Mutating a nanobody against the nickel incorporation protein HypA/HybF

The target is the hydrogenase nickel incorporation protein HypA/HybF from Bacillales: MHEVSLIYEVLVHVEQASRQEGMDKVTTIKLTIGNQMMVMPEALQFAFDTLRKEPAAEAELKWEIVEGNDFYIDYIEGEEASD

The starting nanobody, numbered sequentially along its chain, is: QVQLQESGGGLVQAGGSLRLSCAASGSISSSDFLGWYRQAPGKQREFVAISSDGGTASAGSVKGRFTISRDNAKNTVYLQMNSLEPEDTAVYYCNVFRNFVDYWGQGTQVTVSA

This is the structural model for those sequences.
Amino acid sequence: MHEVSLIYEVLVHVEQASRQEGMDKVTTIKLTIGNQMMVMPEALQFAFDTLRKEPAAEAELKWEIVEGNDFYIDYIEGEEASD
Amino acid sequence: QVQLQESGGGLVQAGGSLRLSCAASGSISSSDFLGWYRQAPGKQREFVAISSDGGTASAGSVKGRFTISRDNAKNTVYLQMNSLEPEDTAVYYCNVFRNFVDYWGQGTQVTVSA
């Protein structure tokens, strides 16, 4: 399942980025998705909801569709670890 | 390793209903993603519905008409198709995603006549 594989990769990168940025909790993940990637939004959202875990267990997934075959994380938002 | 066998396809008039079944040769795990895809002549294979342990989702084009379900005791996945339209004519494929591997059935033909 294409969307499930993509979400696994997204979550790995989000975990790595959250550690690098000192985030305890990721609140938003924004993707850019090429329309030639053949990604079905309903399947993508379902995979995310099923697989998400800490630090992104409560994160909102958002995306923008663009022309082409790109797929990447635009940004993440989160809460910093306690000082 | 999972082997999948679809059944229940056939010829039906528009407005009719069919129920597709997909028998798996081994136990279906709670960590598996189960799905139905379809491919019409001259088109790319497209997503129809997906199920996991906690729920289901479906493509917008079939929402409210098609329902995926599972019977874990029988290792079987179902697709209930209601209010069929000629545009639903396709070969329907059962899918299991496990440990980064997709397993596919051979497909079952659904033909919806006007």
């Amino acid at each position: 399942m294409h969307e499930v594989s993509l979400i696994y990769e997204v979550l790995v990168h989000v975990e790595q980025a959250s550690r690098q940025e000192g985030m305890d909790k990721v609140t938003t993940i924004k993707l850019t998705i090429g329309n030639q990637m053949m990604v079905m939004p309903e399947a993508l959202q379902f995979a995310f909801d099923t697989l998400r875990k800490e630090p992104a267990a409560e994160a909102e997934l958002k995306w923008e569709i663009v022309e082409g075959n790109d797929f990447y994380i635009d940004y993440i938002e989160g809460e910093e670890a306690s000082d | 390793q999972v082997q999948l066998q679809e059944s229940g396809g056939g010829l039906v008039q528009a407005g009719g209903s069919l129920r597709l079944s997909c028998a798996a040769s081994g136990s279906i795990s709670s960590s598996d993603f189960l799905g139905w895809y379809r491919q019409a002549p001259g088109k790319q294979r497209e997503f129809v519905a997906i199920s996991s342990d906690g729920g289901t989702a479906s493509a917008g084009s079939v929402k409210g008409r098609f329902t995926i379900s599972r019977d874990n005791a029988k290792n079987t996945v179902y697709l209930q198709m209601n209010s069929l339209e000629p545009e639903d004519t396709a070969v329907y494929y059962c899918n299991v995603f496990r440990n980064f591997v997709d397993y596919w059935g051979q497909g079952t033909q659904v033909t919806v006549s006007a």

All structures and binding outcomes here are computer predictions, not measurements.

The first step, S52F/A57N, is predicted to make the binder far less sticky toward the target than its parent, the best design so far. In the parent, Ser52 and Ala57 of CDR2 both rest against target Phe46. The variant has no reliable pose. A bulky ring at 52 may crowd that surface, although the polar Asn57 could also contribute. Both mutations are dropped.

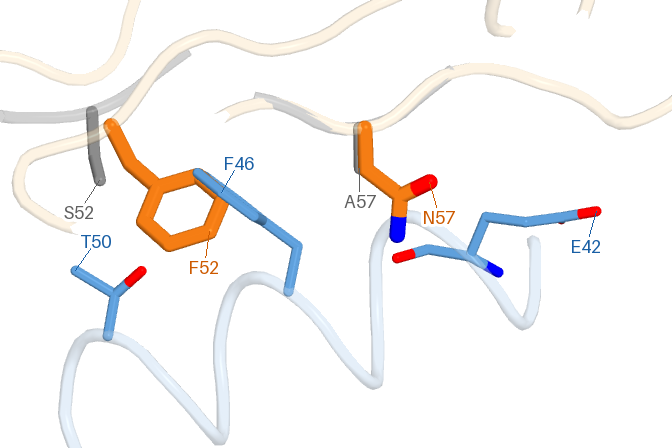
S52F/A57N laid onto the parent's pose near target Glu42, Phe46 and Thr50, with old side chains gray, new ones orange and target residues blue. Dashes in these pictures mark polar contacts in a single prediction; some don't hold up in repeat predictions, and the text doesn't count them.

Predicted binding under S52A/N95Y is improved. Binder Ala52 keeps the contact with target Phe46 while shedding a hydroxyl. In CDR3, Asn95 only grazes target Met1, whereas Tyr95 packs against target Val4. Elsewhere, binder Tyr37, Ile50 and Phe97 leave Met1, Tyr37 meets target His2 and hydrogen-bonds to target Glu3, and binder Phe33 reaches target Ala47. Better nonpolar packing is a plausible cause, though the two mutations cannot be separated. This variant becomes the parent.

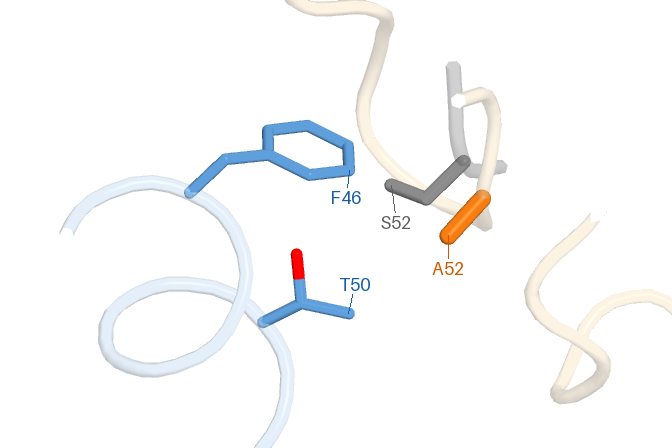
S52A beside target Phe46 and Thr50.

A52L/F100W is a large predicted loss for binding. The parent places Ala52 on target Phe46 and CDR3 Phe100 on target Tyr8. With both side chains enlarged, no dependable pose emerges. Either site may lack room for the added bulk, and the parent is retained.

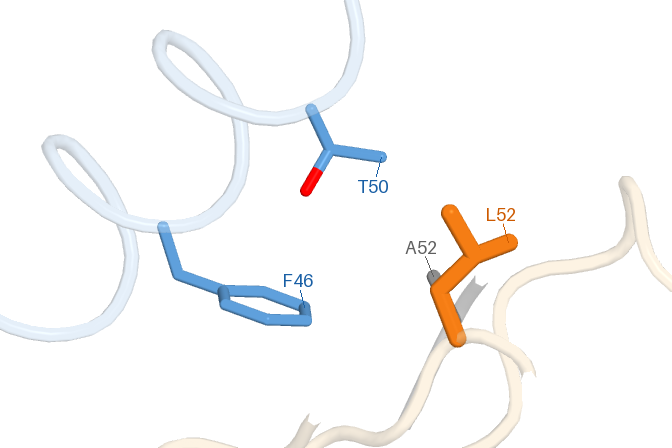
A52L beside target Phe46 and Thr50.

Predicted affinity after S58M/D102N is reduced. Binder residue 58, in CDR2, only brushes target Glu42 as serine or methionine, and CDR3 residue 102 hydrogen-bonds to target Ser5 as aspartate or asparagine. The contacts therefore do not explain the decline. Removal of the negative charge at 102 is one possibility. Neither mutation is kept.

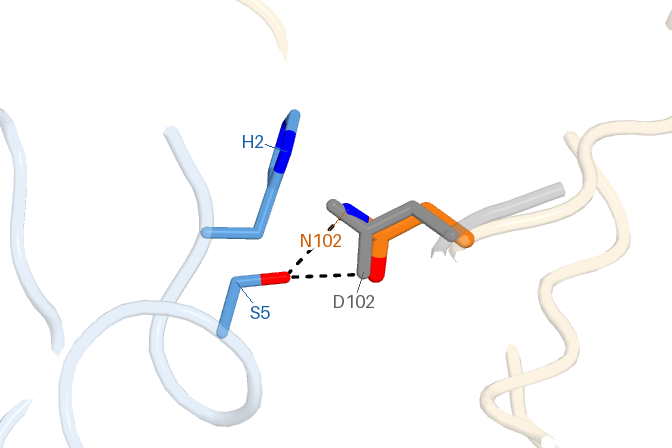
D102N near target His2 and Ser5.

When introduced into this binder, I50L improves predicted binding. Ile50 of CDR2 lies against target Phe46, and Leu50 keeps that contact while also reaching target Val4. The two side chains are isomers that branch at different carbons, so the benefit probably comes from shape, with leucine fitting better between these nonpolar helix residues. I50L is carried forward.

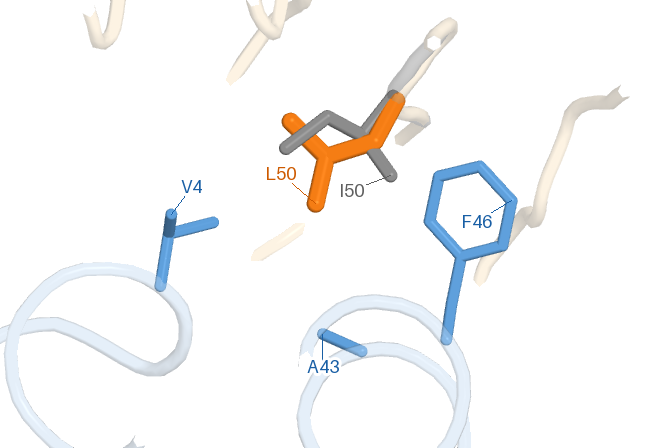
I50L among target Val4, Ala43 and Phe46.

Versus the parent, F33I/A52I is predicted to bind worse. The ring of Phe33, in CDR1, spans target Val4, Phe46, Ala47, Thr50 and Leu51, of which Ile33 retains only Thr50 and Leu51. Binder Ile52 adds Thr50 to its contact with Phe46, and binder Phe47, Leu50 and Phe97 pick up target Glu42, Ala43 and Leu51, respectively. These additions apparently cannot replace a broad aromatic face, though bulk at 52 may also be a burden. The parent stands.

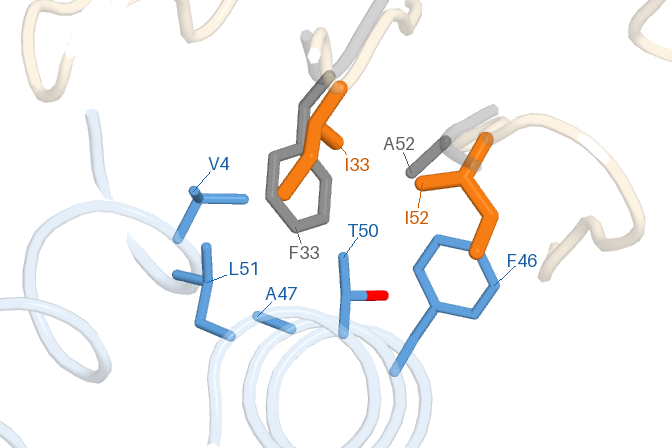
F33I/A52I with target Val4, Phe46, Ala47, Thr50 and Leu51.

S51K/A57T leaves the modelled binder about as sticky toward the target as before. In CDR2, Lys51 has as little to do with target Phe46 as Ser51 does, and Thr57 packs on that ring just as Ala57 does. Binder Leu50 gains target Ala43, while binder Glu46 loses target Met40. The mutated positions seem to do the same work as before, and the pair is not adopted.

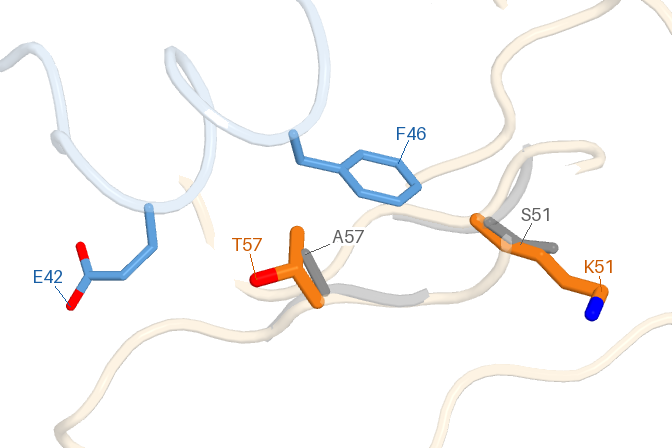
S51K/A57T near target Glu42 and Phe46.

Predicted binding under D102Y is severely impaired. The parent's Asp102 hydrogen-bonds to target Ser5, and the tyrosine variant cannot be placed on the target with confidence. As a lone mutation, it shows that this position is sensitive. A large neutral ring is probably a poor substitute for a compact carboxylate near the start of the target's first helix. Asp102 stays.

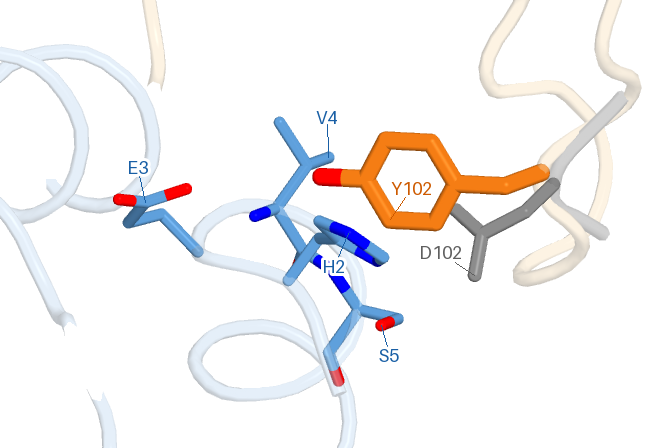
D102Y laid onto the parent's pose near target His2, Glu3, Val4 and Ser5.

G55R/F100G is a predicted gain for binding. Gly55 of CDR2 scarcely reaches target Phe46, but Arg55 packs against it and hydrogen-bonds to target Thr50, a combination suited to a long chain with a polar tip. Meanwhile binder Gly100 gives up nearly all the contact that Phe100 makes with target Tyr8, so that ring appears dispensable. The gain could come from the arginine, from a freer CDR3 loop or from both. The pair enters the parent.

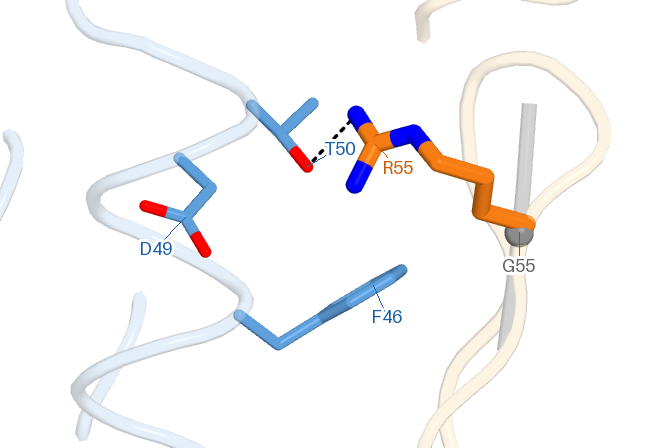
G55R near target Phe46, Asp49 and Thr50.

Predicted affinity after A57I/N99G is essentially unchanged. Binder Ile57 stays on target Phe46 and extends to target Glu42, while CDR3 residue 99 has no lasting contact in either form. Binder Leu50, whose contact with target Val4 comes and goes between models, makes it here, and binder Glu46 loses target Met40. Nonpolar contact with a charged glutamate may be worth little. The parent is kept.

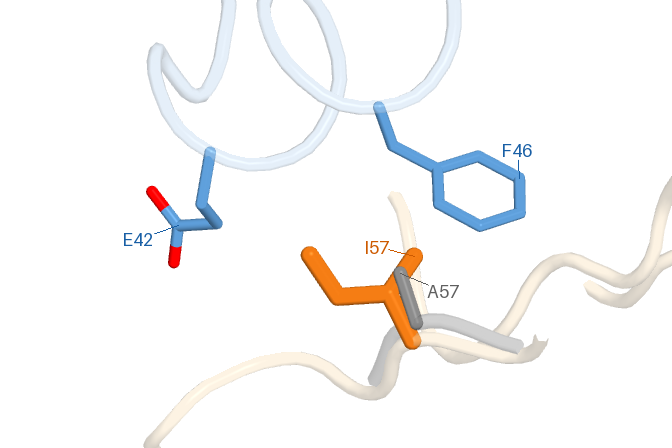
A57I beside target Glu42 and Phe46.

Introduced alone, A57I has no appreciable effect on predicted binding. The same contacts are gained and lost as in the previous step, including that of binder Ile57 with target Glu42. Position 57 thus seems to accept a larger side chain without profiting from it, and N99G is unlikely to have masked a benefit. Ala57 remains.

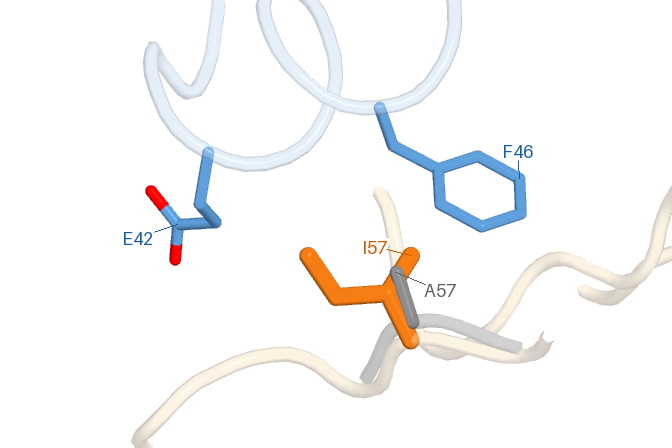
A57I as a single mutation, with target Glu42 and Phe46.

Versus the parent, Y95Q/F97T is predicted to bind far worse. In the parent's CDR3, Tyr95 packs on target Val4, and Phe97 covers target Val4, Ser5 and Tyr8. Gln95 leaves Val4 for target His2, and Thr97 keeps Val4 and Tyr8 but loses Ser5. Both new side chains hydrogen-bond to His2, and binder Leu50 adds contacts with target Val4 and Ala43. Exposed hydrogen bonds compete with water, and these probably cannot repay the loss of the aromatic rings. The variant is discarded.

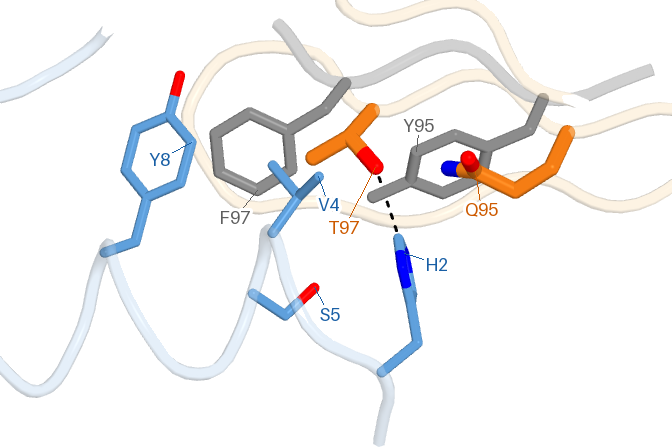
Y95Q/F97T facing target His2, Val4, Ser5 and Tyr8.

G100D is expected to render the binder no more or less sticky toward the target. Where binder Gly100 hardly meets target Tyr8, Asp100 packs against it and forms a hydrogen bond. The cost of stripping water from a carboxylate may cancel the benefit. Gly100 is retained.

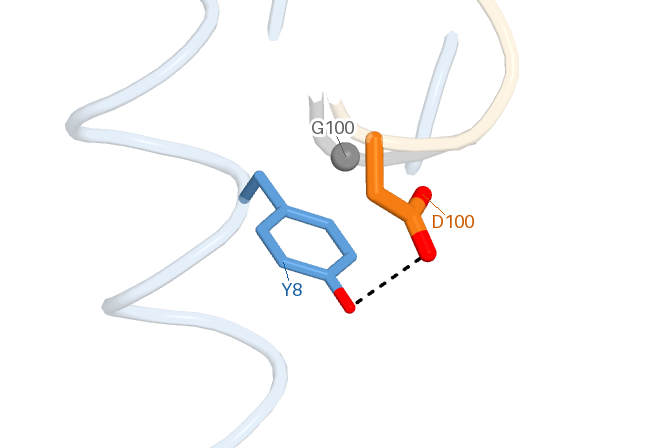
G100D beside target Tyr8.

Predicted binding under F33W/S58H is strongly impaired. Binder Trp33 touches the same target residues as Phe33, namely Val4, Phe46, Ala47, Thr50 and Leu51. Binder His58 loses the marginal contact of Ser58 with target Glu42, and binder Leu50 touches Val4. Nothing here accounts for so large a drop. The bigger indole may strain a site fitted to phenylalanine, but a role for His58 cannot be excluded. Both are dropped.

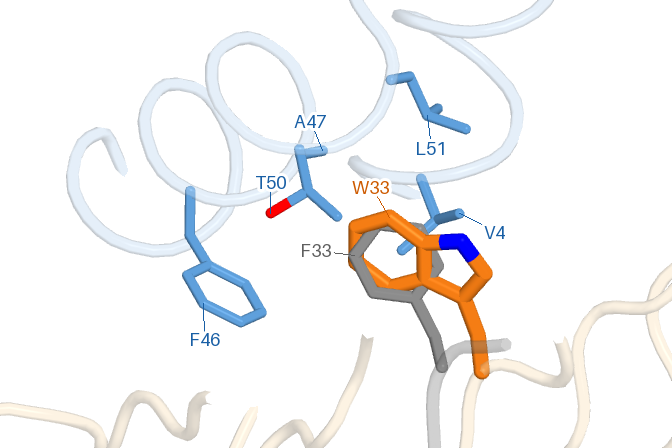
F33W against target Val4, Phe46, Ala47, Thr50 and Leu51.

L50W/A57I is a heavy predicted loss for binding. Binder Trp50 spreads beyond target Phe46 to Glu3, Val4, Ala43 and Ala47, and binder Ile57 touches target Met40, Glu42 and Phe46. In the framework, binder Gln44 and Glu46 lose target Met38 and Met40, respectively. Since A57I alone is neutral in this parent, the tryptophan is the likely cause. It may wedge the partners apart, touching more residues while fitting less well. The parent is unchanged.

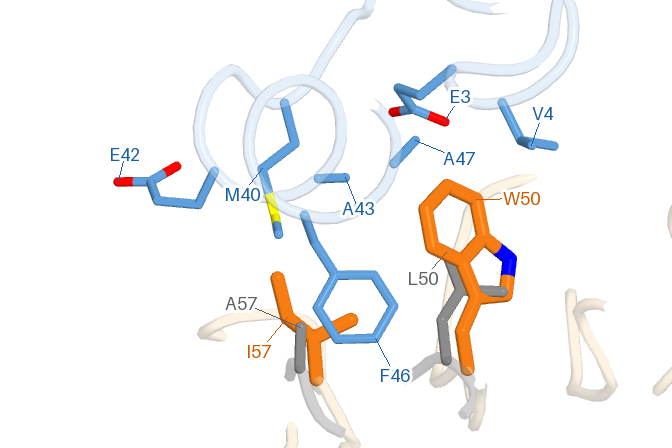
L50W/A57I among target Glu3, Val4, Met40, Glu42, Ala43, Phe46 and Ala47.

Predicted affinity after S58R is about the same. Arginine could in principle pair with target Glu42, but binder Arg58 only skims it, as Ser58 does, and no salt bridge forms. This tolerance hints that the earlier losses involving position 58 owe more to the accompanying mutations. Ser58 is kept.

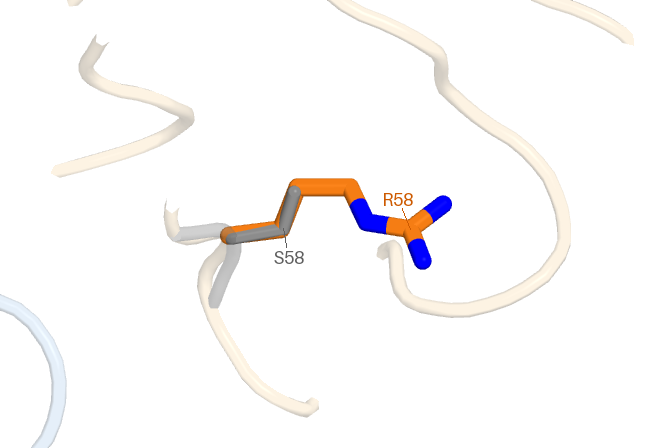
S58R, with no target residue close enough to be drawn.

When introduced together, D53E/R55S has little effect on predicted binding. In CDR2, the longer Glu53 packs on target Thr50, which Asp53 barely reaches. Binder Ser55 keeps the contact with target Phe46 but lacks the arginine's hydrogen bond to Thr50. Binder Gln44 gains a hydrogen bond to the backbone of target Gln36, and binder Leu50 touches target Val4. The bond from Arg55 is therefore either minor or offset by these gains. The parent stands.

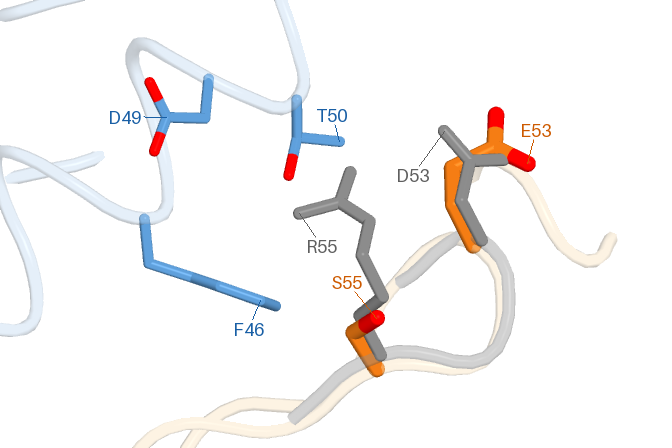
D53E/R55S near target Phe46, Asp49 and Thr50.

Versus the parent, Y95F/F97Y is predicted to bind worse. The mutations in effect move a hydroxyl from one CDR3 ring to the other. Both rings keep target Val4 and gain target His2, but Tyr97 no longer reaches target Tyr8, and binder Asp102 loses its hydrogen bond to target Ser5. The placement of the hydroxyl seems to matter, perhaps because it shifts how the loop sits on the helix. Neither mutation is adopted.

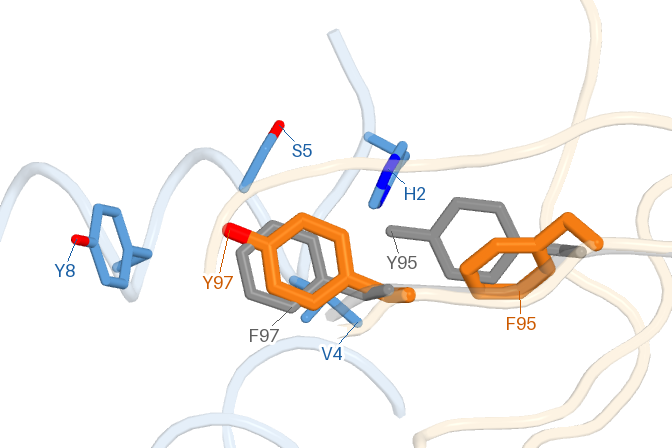
Y95F/F97Y facing target His2, Val4, Ser5 and Tyr8.

A59S/F97E makes the binder much less sticky toward the target in the prediction. Ala59 of CDR2 only grazes target Met40 and Glu42, and Ser59 grazes just the latter. Binder Glu97 still meets target Val4 and Tyr8 but loses Ser5, while binder Asp102 gains a hydrogen bond to target His2 and binder Leu50 touches target Ala43. Pressing a charge against a largely nonpolar patch is the likelier cause, although it is not tested alone. The parent is retained.

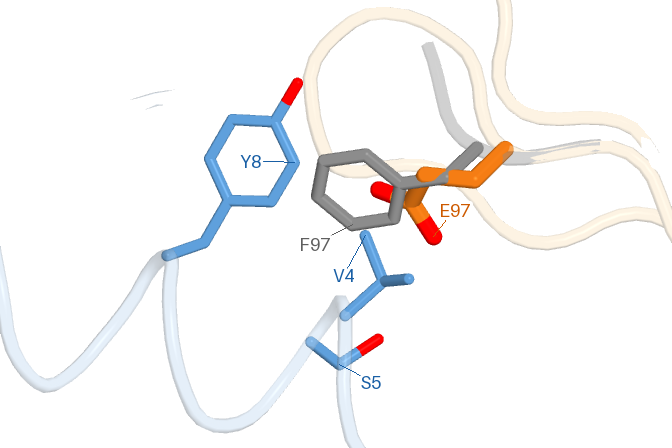
F97E near target Val4, Ser5 and Tyr8.

The best design overall carries I50L/S52A/G55R/N95Y/F100G. It has a confidently modelled interface and is predicted to bind far better than the starting nanobody.

Its sequence is: QVQLQESGGGLVQAGGSLRLSCAASGSISSSDFLGWYRQAPGKQREFVALSADGRTASAGSVKGRFTISRDNAKNTVYLQMNSLEPEDTAVYYCYVFRNGVDYWGQGTQVTVSA

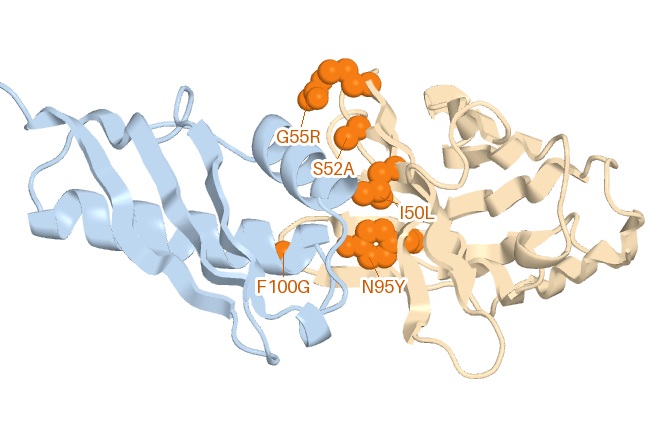
The final complex, with the target pale blue, the binder pale orange and the side chains that differ from the start as orange spheres.

The predictions favor a binder that covers the target's nonpolar helical surface, centered on Val4 and Phe46, with closely fitted side chains. On the binder, this means phenylalanine at 33, leucine at 50, a small residue such as alanine at 52, tyrosine at 95 and phenylalanine at 97. Aspartate is preferred at 102, where it hydrogen-bonds to target Ser5. Arginine at 55 with glycine at 100 is favorable, though each can be replaced in some variant without predicted cost. The binder's framework completes the interface, with Tyr37 and Trp104 at target His2, Tyr37 bonded to target Glu3, Gln44, Glu46 and Phe47 along target Met38, Met40 and Ala43, and a backbone hydrogen bond between Gly60 and target Glu42.

Binder positions 51, 53, 57, 58 and 99 each tolerate some substitution but yield no predicted gain. The predictions disfavor tryptophan at 50 and tyrosine at 102 and, with less certainty because the mutations come in pairs, bulk at 52, a larger or smaller side chain at 33, and polar or charged replacements for the rings at 95 and 97. On this target, extra contacts and hydrogen bonds are not expected to make up for a poorer nonpolar fit.